# Side-chain replacements in an antibody Fv against a bacterial ABM domain-containing protein

Target, a bacterial ABM domain-containing protein: MILVTTRMKVLSEKRLELSQTLTSLSDSTRMEKGCQSCDFCQSIEDENQLFLLEEWDTRENLMTHLKSEHFKVLLGAMNFLQEPYKRMFHTVFYPKGMGKISAGNKRQNLIRLSSNL

Starting Fv, with VH and VL each numbered sequentially: VH: EVQLVESGGGLVQPGRSLRLSCAASGFTLSSYQMHWARQVPGKGLEWVSGILPLTGYIEYADSVKGRFAMSRDNAKNSLYLEMNSLRTEDTALYYCAKRLFSFTVRTYVALDVWGQGTTVTVSS VL: DIQMTQSPSSLSASVGDRVTITCRASQSIQRGLSWYQQKPGKAPKLLINSASNLQSGVPPWFSGSGSGTDFTLTISSLQPEDFATYYCQQGKLLPLTFGQGTKVEIK

The predicted pose of the binder on its target:
């Protein structure tokens, strides 16, 4: 499983606009093959500090996403930050004896478009 | 005061083109997700297209994709809908509408400001 | 596409009546339902977002409830200005889709 973290510090005057874009993109990304989760987050301590948290099942499905139109829209939106964004890719394993996540909590793969564009 | 005003409707023959305009006042149009919707006589409301702020990414209803082109002019604070290859089923009252969005109301799309609409009639 | 079905298509009521309009989605939309009021010759007016969040300036005798697939708009005491057509709209997935409307008429 691959965890992708994107840290963004938005210009205060563009926070409204970027938040709409990130909400739309996270909804659309959540529908893509291999996306296990996609969450748009805002820091309680700094309203301009935004995050996208994504979980992908395979490298292949993540690479398909990175070539997608939705990802290109995300990259275009990164021009409205106080500083360059930071995107990190993490390989995540479930260690033995640390507990387990139930397979019954798997996200359904739905072919639907987000209303948030 | 926040206002949307549509214009450019009219009577046209099938296969022809028409361009609708939507002028915004009281807010910066490019700061919000904006939509076109239409009200078909006897059938109610139908979503047509939407455009994101910043990037201007656009989605279309399947019924109009490839025929309609939505655009935005930030300098004029206006939206446009270029309608090509018009069909009789495109006959409707066309609205532009603004998405309600705030950090407390952001998960689902609701349309909080509507224009009064402009009528498009496609008939032989 | 998510189909939205309203009931009833129309109703007649007297001032002071409790009015209930239902809306059903063909699949779960969580809380992604809005209610609109439309008077003749006017644009739709947003009353309720996110199933139950009343818009500023909307009278307190309007309320919304529900989640998943089944939603209700309640007018607890119908006023003369509330005779209108009411629409539900799902805002979870594109295309946005609307119910067919419920016309509330004076008895």
């Amino acid at each position: 499983m691959i965890l992708v973290t994107t840290r963004m510090k938005v210009l205060s005057e563009k926070r409204l606009e970027l938040s709409q874009t990130l909400t739309s993109l996270s909804d659309s990304t959540r529908m893509e093959k291999g996306c296990q989760s996609c969450d748009f987050c805002q820091s309680i301590e700094d309203e301009n500090q935004l995050f996208l948290l994504e979980e992908w099942d395979t490298r292949e499905n993540l690479m398909t996403h990175l070539k997608s139109e939705h990802f290109k829209v995300l990259l275009g939106a990164m021009n409205f930050l106080q500083e360059p964004y930071k995107r990190m890719f993490h390989t995540v394993f479930y260690p033995k004896g640390m507990g387990k996540i139930s397979a019954g909590n798997k996200r359904q793969n739905l072919i639907r478009l987000s209303s948030n564009l | 005061e926040v206002q949307l005003v549509e214009s450019g409707g009219g009577l046209v023959q099938p296969g022809r083109s028409l361009r609708l305009s939507c002028a915004a006042s009281g807010f910066t149009l490019s700061s919000y997700q904006m939509h076109w919707a239409r009200q078909v006589p006897g059938k109610g409301l139908e979503w047509v297209s939407g455009i994101l702020p910043l990037t201007g990414y656009i989605e279309y209803a399947d019924s109009v994709k490839g025929r309609f082109a939505m655009s935005r002019d930030n300098a004029k604070n206006s939206l446009y809908l270029e309608m090509n290859s018009l069909r009789t089923e495109d006959t409707a009252l066309y609205y532009c509408a603004k998405r309600l969005f705030s950090f407390t109301v952001r998960t689902y799309v609701a349309l909080d400001v509507w224009g009064q609409g402009t009528t498009v009639t496609v008939s032989s | 596409d998510i189909q939205m079905t309203q009931s009833p298509s129309s109703l007649s009521a007297s001032v002071g009546d409790r009015v209930t309009i239902t809306c059903r989605a063909s699949q779960s939309i969580q809380r992604g339902l809005s209610w609109y009021q439309q008077k003749p010759g006017k644009a739709p007016k947003l009353l309720i977002n996110s199933a139950s969040n009343l818009q500023s300036g909307v009278p307190p005798w309007f309320s919304g409830s529900g989640s998943g697939t089944d939603f209700t708009l309640t007018i607890s005491s119908l006023q003369p200005e509330d005779f209108a057509t009411y629409y539900c709209q799902q805002g979870k997935l594109l295309p946005l889709t609307f119910g067919q409307g419920t016309k509330v008429e004076i008895k």

All structures and outcomes described here were computed predictions, and none was measured.

## Step 1: VH Leu52Phe

VH Leu52, in CDR-H2, rested against target Ser24 and was replaced by phenylalanine. The Leu52Phe variant was predicted to bind about as strongly as the starting design, which remained the current lead. The ring met the same serine, suggesting that there was room for a larger hydrophobic group but little for it to gain.

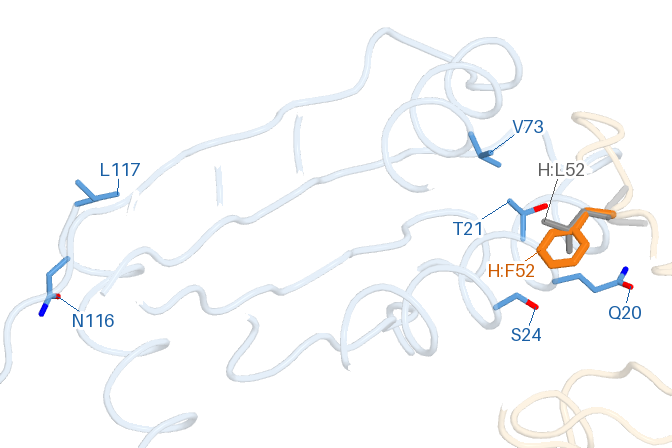
VH Leu52Phe near target Gln20, Thr21, Ser24 and Val73, with the old side chain gray, the new one orange and target residues blue. Throughout, dashed lines are the polar contacts of just the one model drawn; a bond that most other predictions lack is treated as absent in the text.

## Step 2: VH Arg106Lys

VH Arg106, in CDR-H3, grazed target Thr23 and Gln42. Its replacement by lysine gave roughly equal predicted affinity and was not kept. Lysine retained the positive charge and formed a hydrogen bond to target Gln42, apparently worth about as much as the light contacts of arginine.

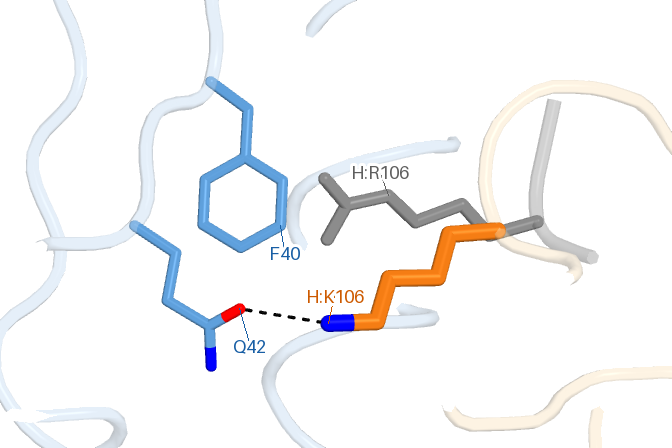
VH Arg106Lys beside target Phe40 and Gln42.

## Step 3: VH Leu52Met

VH Leu52, still against target Ser24, was next changed to methionine. Relative to the current lead, Leu52Met lowered predicted affinity and was dropped. The variant could not be placed reliably on the target, so its contacts were unknown. Since phenylalanine had been tolerated, the flexibility of methionine was a more plausible cause than its size.

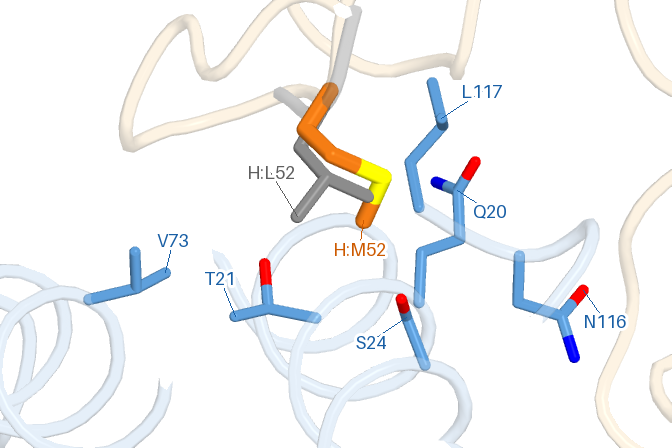
VH Leu52Met among target Gln20, Thr21, Ser24 and Val73.

## Step 4: VH Tyr32Phe, Val109Leu and Leu111Arg

VH Tyr32, in CDR-H1, lay against target Leu16, whereas VH Val109 and Leu111, in CDR-H3, had no consistent contact with the target. Together, Tyr32Phe, Val109Leu and Leu111Arg were judged a large setback for predicted binding and were discarded. No dependable model of the complex emerged. A charge in place of VH Leu111 may have disturbed the base of CDR-H3, but the three effects could not be separated.

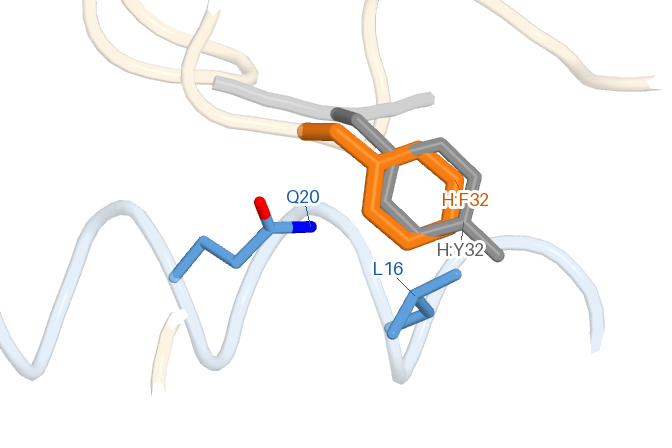
VH Tyr32Phe, superposed on the earlier complex, near target Leu16 and Gln20.

## Step 5: VH Gln33Trp, Leu52Gln and Pro53Ser

The backbone of VH Gln33, in CDR-H1, hydrogen-bonded to target Gln20. In CDR-H2, Leu52 touched target Ser24, and Pro53 lay against target Glu17 and Gln20. The variant combining Gln33Trp, Leu52Gln and Pro53Ser was expected to bind far worse, and the current lead stood. Its position on the target was uncertain. Added bulk, lost hydrophobic surface or a loop freed from the restraint of proline could each have contributed.

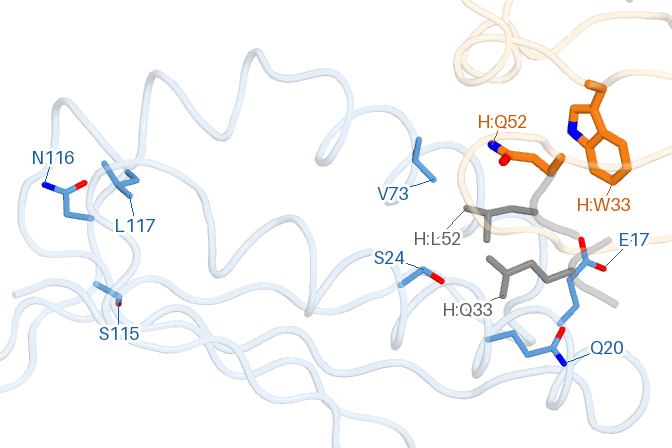
VH Leu52Gln and Gln33Trp with target Glu17, Gln20, Ser24 and Val73.

## Step 6: VH Arg99Pro

VH Arg99, at the start of CDR-H3, made only glancing contact with target Gln20. With proline in its place, computed affinity worsened greatly, and the replacement was rejected. The binding geometry was unresolved, and so slight a contact hardly explained the loss. Proline restricts the backbone and lacks an amide hydrogen, so it may have distorted the loop.

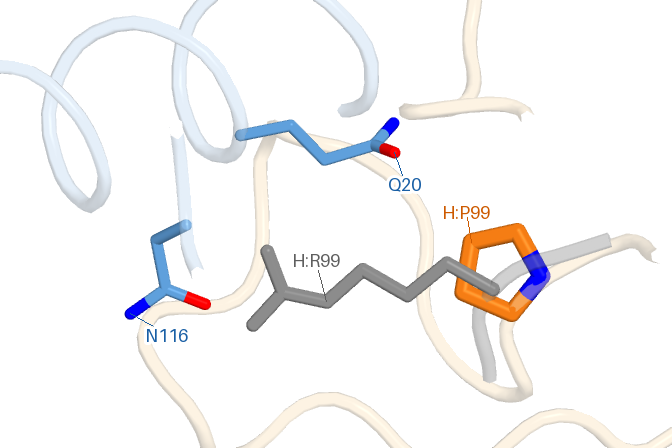
VH Arg99Pro, superposed on the earlier complex, near target Gln20 and Asn116.

## Step 7: VH Leu54His

VH Leu54, in CDR-H2, nestled among target Glu17, Leu18 and Phe80. The Leu54His variant was predicted to bind much less strongly and was set aside. Its contacts could not be assigned with confidence. The leucine and phenylalanine of the target offered a nonpolar surface that probably suited an aliphatic side chain better than a polar imidazole ring.

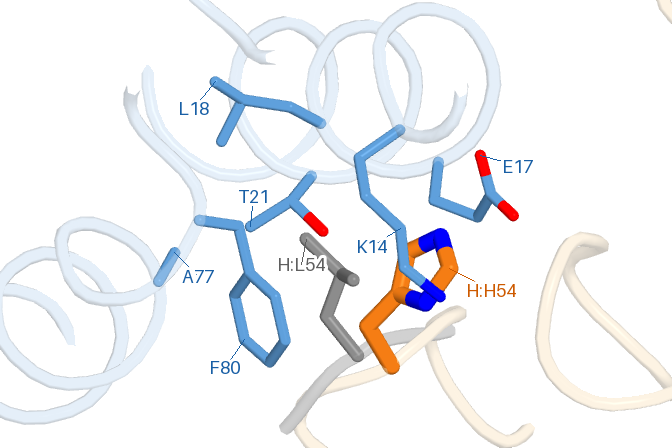
VH Leu54His, superposed on the earlier complex, among target Lys14, Glu17, Leu18 and Phe80.

## Step 8: VH Ser31Arg

VH Ser31, in CDR-H1, touched and hydrogen-bonded to target Glu17, while its backbone bonded to target Gln20. Ser31Arg brought a gain in predicted affinity, and the variant became the current lead.

Arginine kept the backbone bond, formed a salt bridge with target Glu17 and lay against both that residue and target Leu16. Elsewhere, VH Glu59 gained a hydrogen bond to target His70. Arginine probably suited the site because its charged tip could pair with the carboxylate while its long stem covered neighboring nonpolar surface.

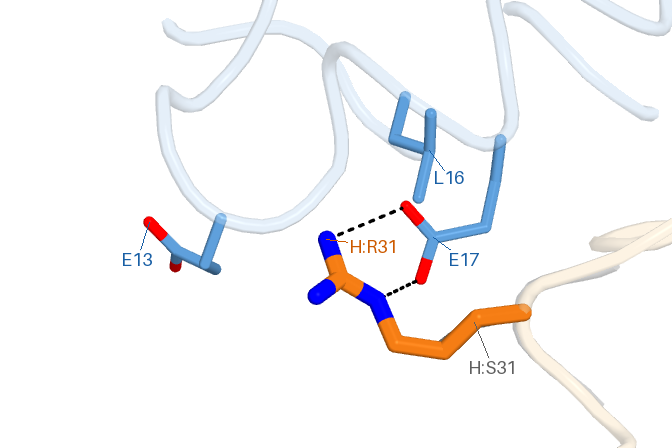
VH Ser31Arg beside target Glu13, Leu16 and Glu17.

## Step 9: VL Leu93Gly

VL Leu93, in CDR-L3, leaned on target Met31, and its replacement by glycine removed the side chain. Against the current lead, Leu93Gly raised predicted affinity and was carried forward with VH Arg31. Glycine made no persistent contact with the target, so the contacts did not explain the gain. Less bulk or greater backbone freedom may have let the loop settle more comfortably beside the target helix.

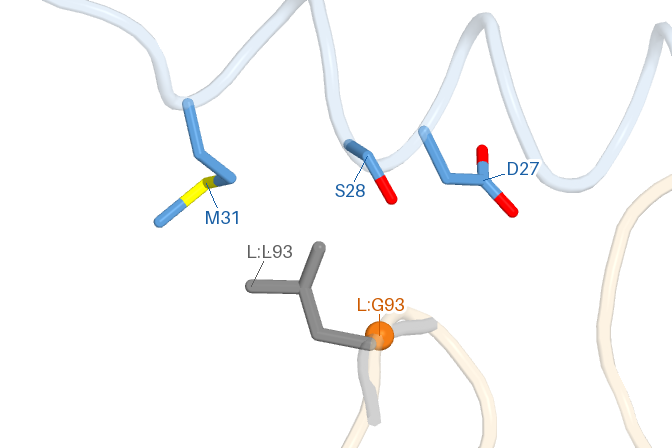
VL Leu93Gly near target Asp27, Ser28 and Met31.

## Step 10: VH Thr107Ser

VH Thr107, in CDR-H3, brushed target Thr23 and Asp27. Thr107Ser was judged about neutral for predicted binding, leaving the current lead unchanged. Serine retained only a faint contact with target Thr23, which suggested that the methyl group of threonine had contributed little.

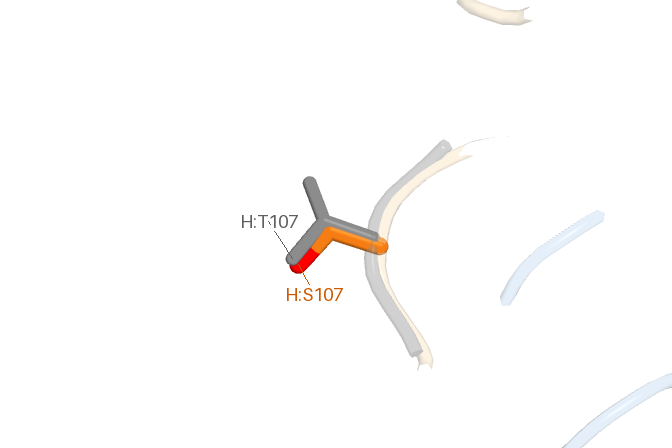
VH Thr107Ser, with no target residue near enough to be drawn.

## Step 11: VH Thr55Gly with VL Gln55Glu and Lys92Pro

VH Thr55, in CDR-H2, sat against target Val73, Gly76 and Ala77. VL Gln55, in CDR-L2, had no regular partner on the target, and VL Lys92, in CDR-L3, just reached target Asp27. The variant with glycine, glutamate and proline at these respective positions was modelled to bind far worse and was not retained. No trustworthy arrangement of the complex was found. Removing the threonine from its helical patch or constraining CDR-L3 with proline could have been costly, but neither was tested alone.

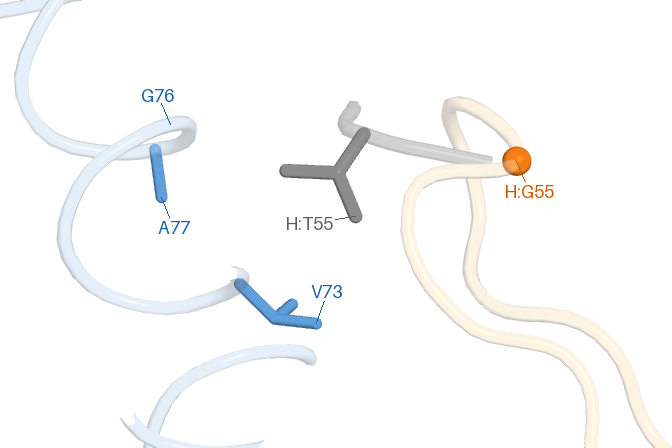
VH Thr55Gly, superposed on the earlier complex, beside target Val73, Gly76 and Ala77.

## Step 12: VH Ser30Asn, Arg31Asn and Phe101Val

In CDR-H1, Ser30 skimmed target Glu17, and Arg31 held the salt bridge to it. VH Phe101, in CDR-H3, covered target Leu16, Ser19 and Gln20. With Ser30Asn, Arg31Asn and Phe101Val introduced together, computed affinity fell sharply, and the current lead was kept. The new contacts were indeterminate. Asparagine could not supply the charge of arginine, nor valine the broad face of phenylalanine, so either loss may have mattered.

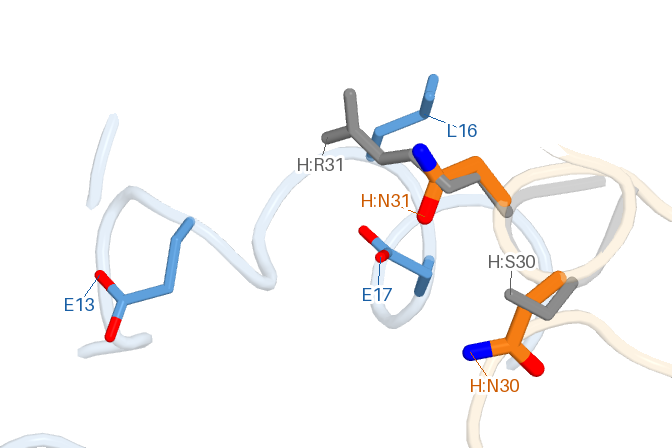
VH Arg31Asn and Ser30Asn, superposed on the earlier complex, near target Glu13, Leu16 and Glu17.

## Step 13: VH Gln33Ile and Thr107Ser with VL Pro95Lys

VH Gln33 bonded to target Gln20 through its backbone, VH Thr107 lightly touched target Thr23 and Asp27, and VL Pro95, in CDR-L3, had no lasting target contact. The variant carrying isoleucine, serine and lysine, respectively, was predicted to bind more strongly, and all three replacements entered the current lead.

VH Ile33 preserved the backbone bond and also pressed against target Gln20, while neither VH Ser107 nor VL Lys95 engaged the target consistently. Close contacts appeared between VH Phe103 and target Ser19, VH Tyr108 and target Thr23, and VL Lys92 and target Asp27. In exchange, VH Leu52 and Pro53 lost packing and a backbone hydrogen bond, respectively, with target Thr21, and VH Arg106 lost a hydrogen bond to target Gln42.

The loops appeared to have resettled along the helix. Because Thr107Ser alone had been neutral, the gain probably involved one or both of the other replacements.

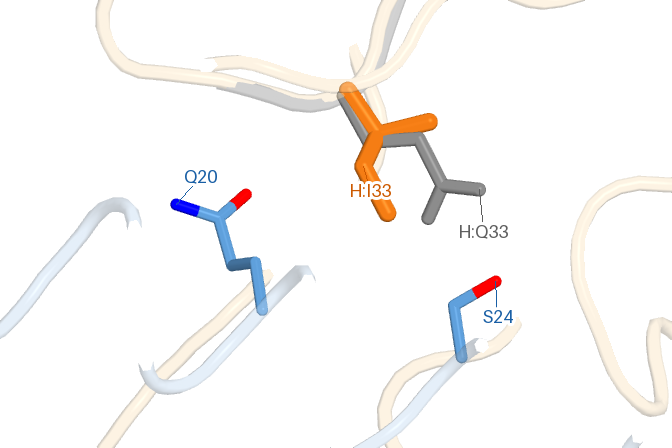
VH Gln33Ile beside target Gln20 and Ser24.

## Step 14: VH Leu54His and Tyr108Phe with VL Lys92Leu

VH Leu54 now contacted target Lys14, Glu17, Leu18 and Phe80, and VH Tyr108 rested on target Thr23. VL Lys92 lay against target Asp27 and Met31, forming a salt bridge with the aspartate while close to the like charge of target Arg30. Combining Leu54His, Tyr108Phe and Lys92Leu produced a large loss of predicted affinity, and none was adopted.

VH His54 kept only target Phe80, and neighboring VH Thr55 lost its hold on target Val73 and Gly76. VH Phe108 still met target Thr23, while VL Leu92 touched target Asp27 without pairing with its charge. Step 7 made histidine a likely cause, although the missing salt bridge may have added to the loss.

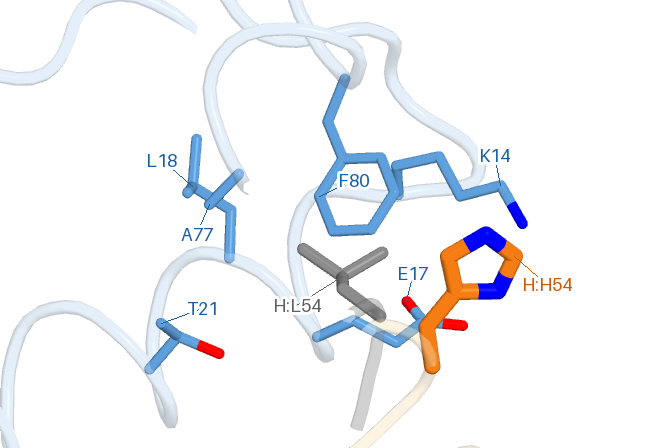
VH Leu54His among target Lys14, Glu17, Leu18 and Phe80.

## Step 15: VH Tyr32Phe and Leu52Ile with VL Gly91Phe

VH Tyr32 lay against target Leu16, VH Leu52 had only marginal contact with target Thr21, Ser24 and Val73, and VL Gly91, in CDR-L3, grazed target Asp27. Compared with the current lead, Tyr32Phe, Leu52Ile and Gly91Phe together greatly lowered predicted affinity and were left out.

VH Phe32 still met target Leu16, and VH Ile52 brushed target Thr21 and Val73. VL Phe91 pressed against target Asp27, while VL Lys92 lost both its packing and its salt bridge there. VH Thr55 also lost target Val73. The new VL ring may have displaced a charged partner from the aspartate, although the VH replacements could have shared the responsibility.

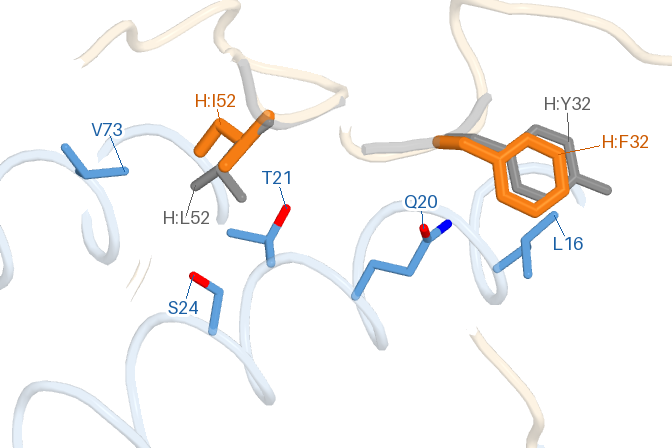
VH Tyr32Phe and Leu52Ile with target Leu16, Gln20, Thr21, Ser24 and Val73.

## The final design and what the predictions favored

The best design came from step 13 and was predicted to bind far better than the start. It carried VH Ser31Arg, Gln33Ile and Thr107Ser, with VL Leu93Gly and Pro95Lys.

Final sequence: VH: EVQLVESGGGLVQPGRSLRLSCAASGFTLSRYIMHWARQVPGKGLEWVSGILPLTGYIEYADSVKGRFAMSRDNAKNSLYLEMNSLRTEDTALYYCAKRLFSFTVRSYVALDVWGQGTTVTVSS VL: DIQMTQSPSSLSASVGDRVTITCRASQSIQRGLSWYQQKPGKAPKLLINSASNLQSGVPPWFSGSGSGTDFTLTISSLQPEDFATYYCQQGKGLKLTFGQGTKVEIK

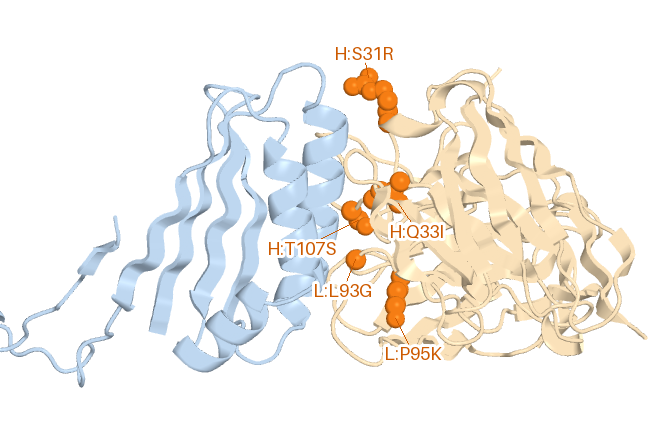
The whole final complex, with the target pale blue, the binder pale orange and side chains that differ from the start as orange spheres.

The predictions favored a binder that followed the target helix from Arg15 to Met31 and met its acidic residues with positive charges. VH Arg31 paired with target Glu17 and also bonded to the backbone of target Glu13, while VL Lys92 paired with target Asp27. Only the arginine was supported by a single replacement. Glycine was preferred to leucine at VL position 93, and in the final model the backbones of VL Gly93 and Leu94 bonded to target Asp27 and Ser24, respectively.

Nonpolar and aromatic side chains carried much of the remaining interface. VH Leu54 fitted against target Leu18 and Phe80, VH Tyr32, Phe101 and Phe103 gathered around target Leu16, VH Ile33 and Pro53 met target Gln20, and VH Tyr108 covered target Thr23. VH Thr55, Tyr57 and Glu59 engaged a second helical stretch of the target, from Glu69 to Ala77.

The predictions disfavored histidine at VH position 54, proline at VH position 99 and, less severely, methionine at VH position 52. Combined replacements argued more tentatively against shrinking VH Thr55 or Phe101, removing the charge of VL Lys92, or crowding it with a large residue at VL position 91.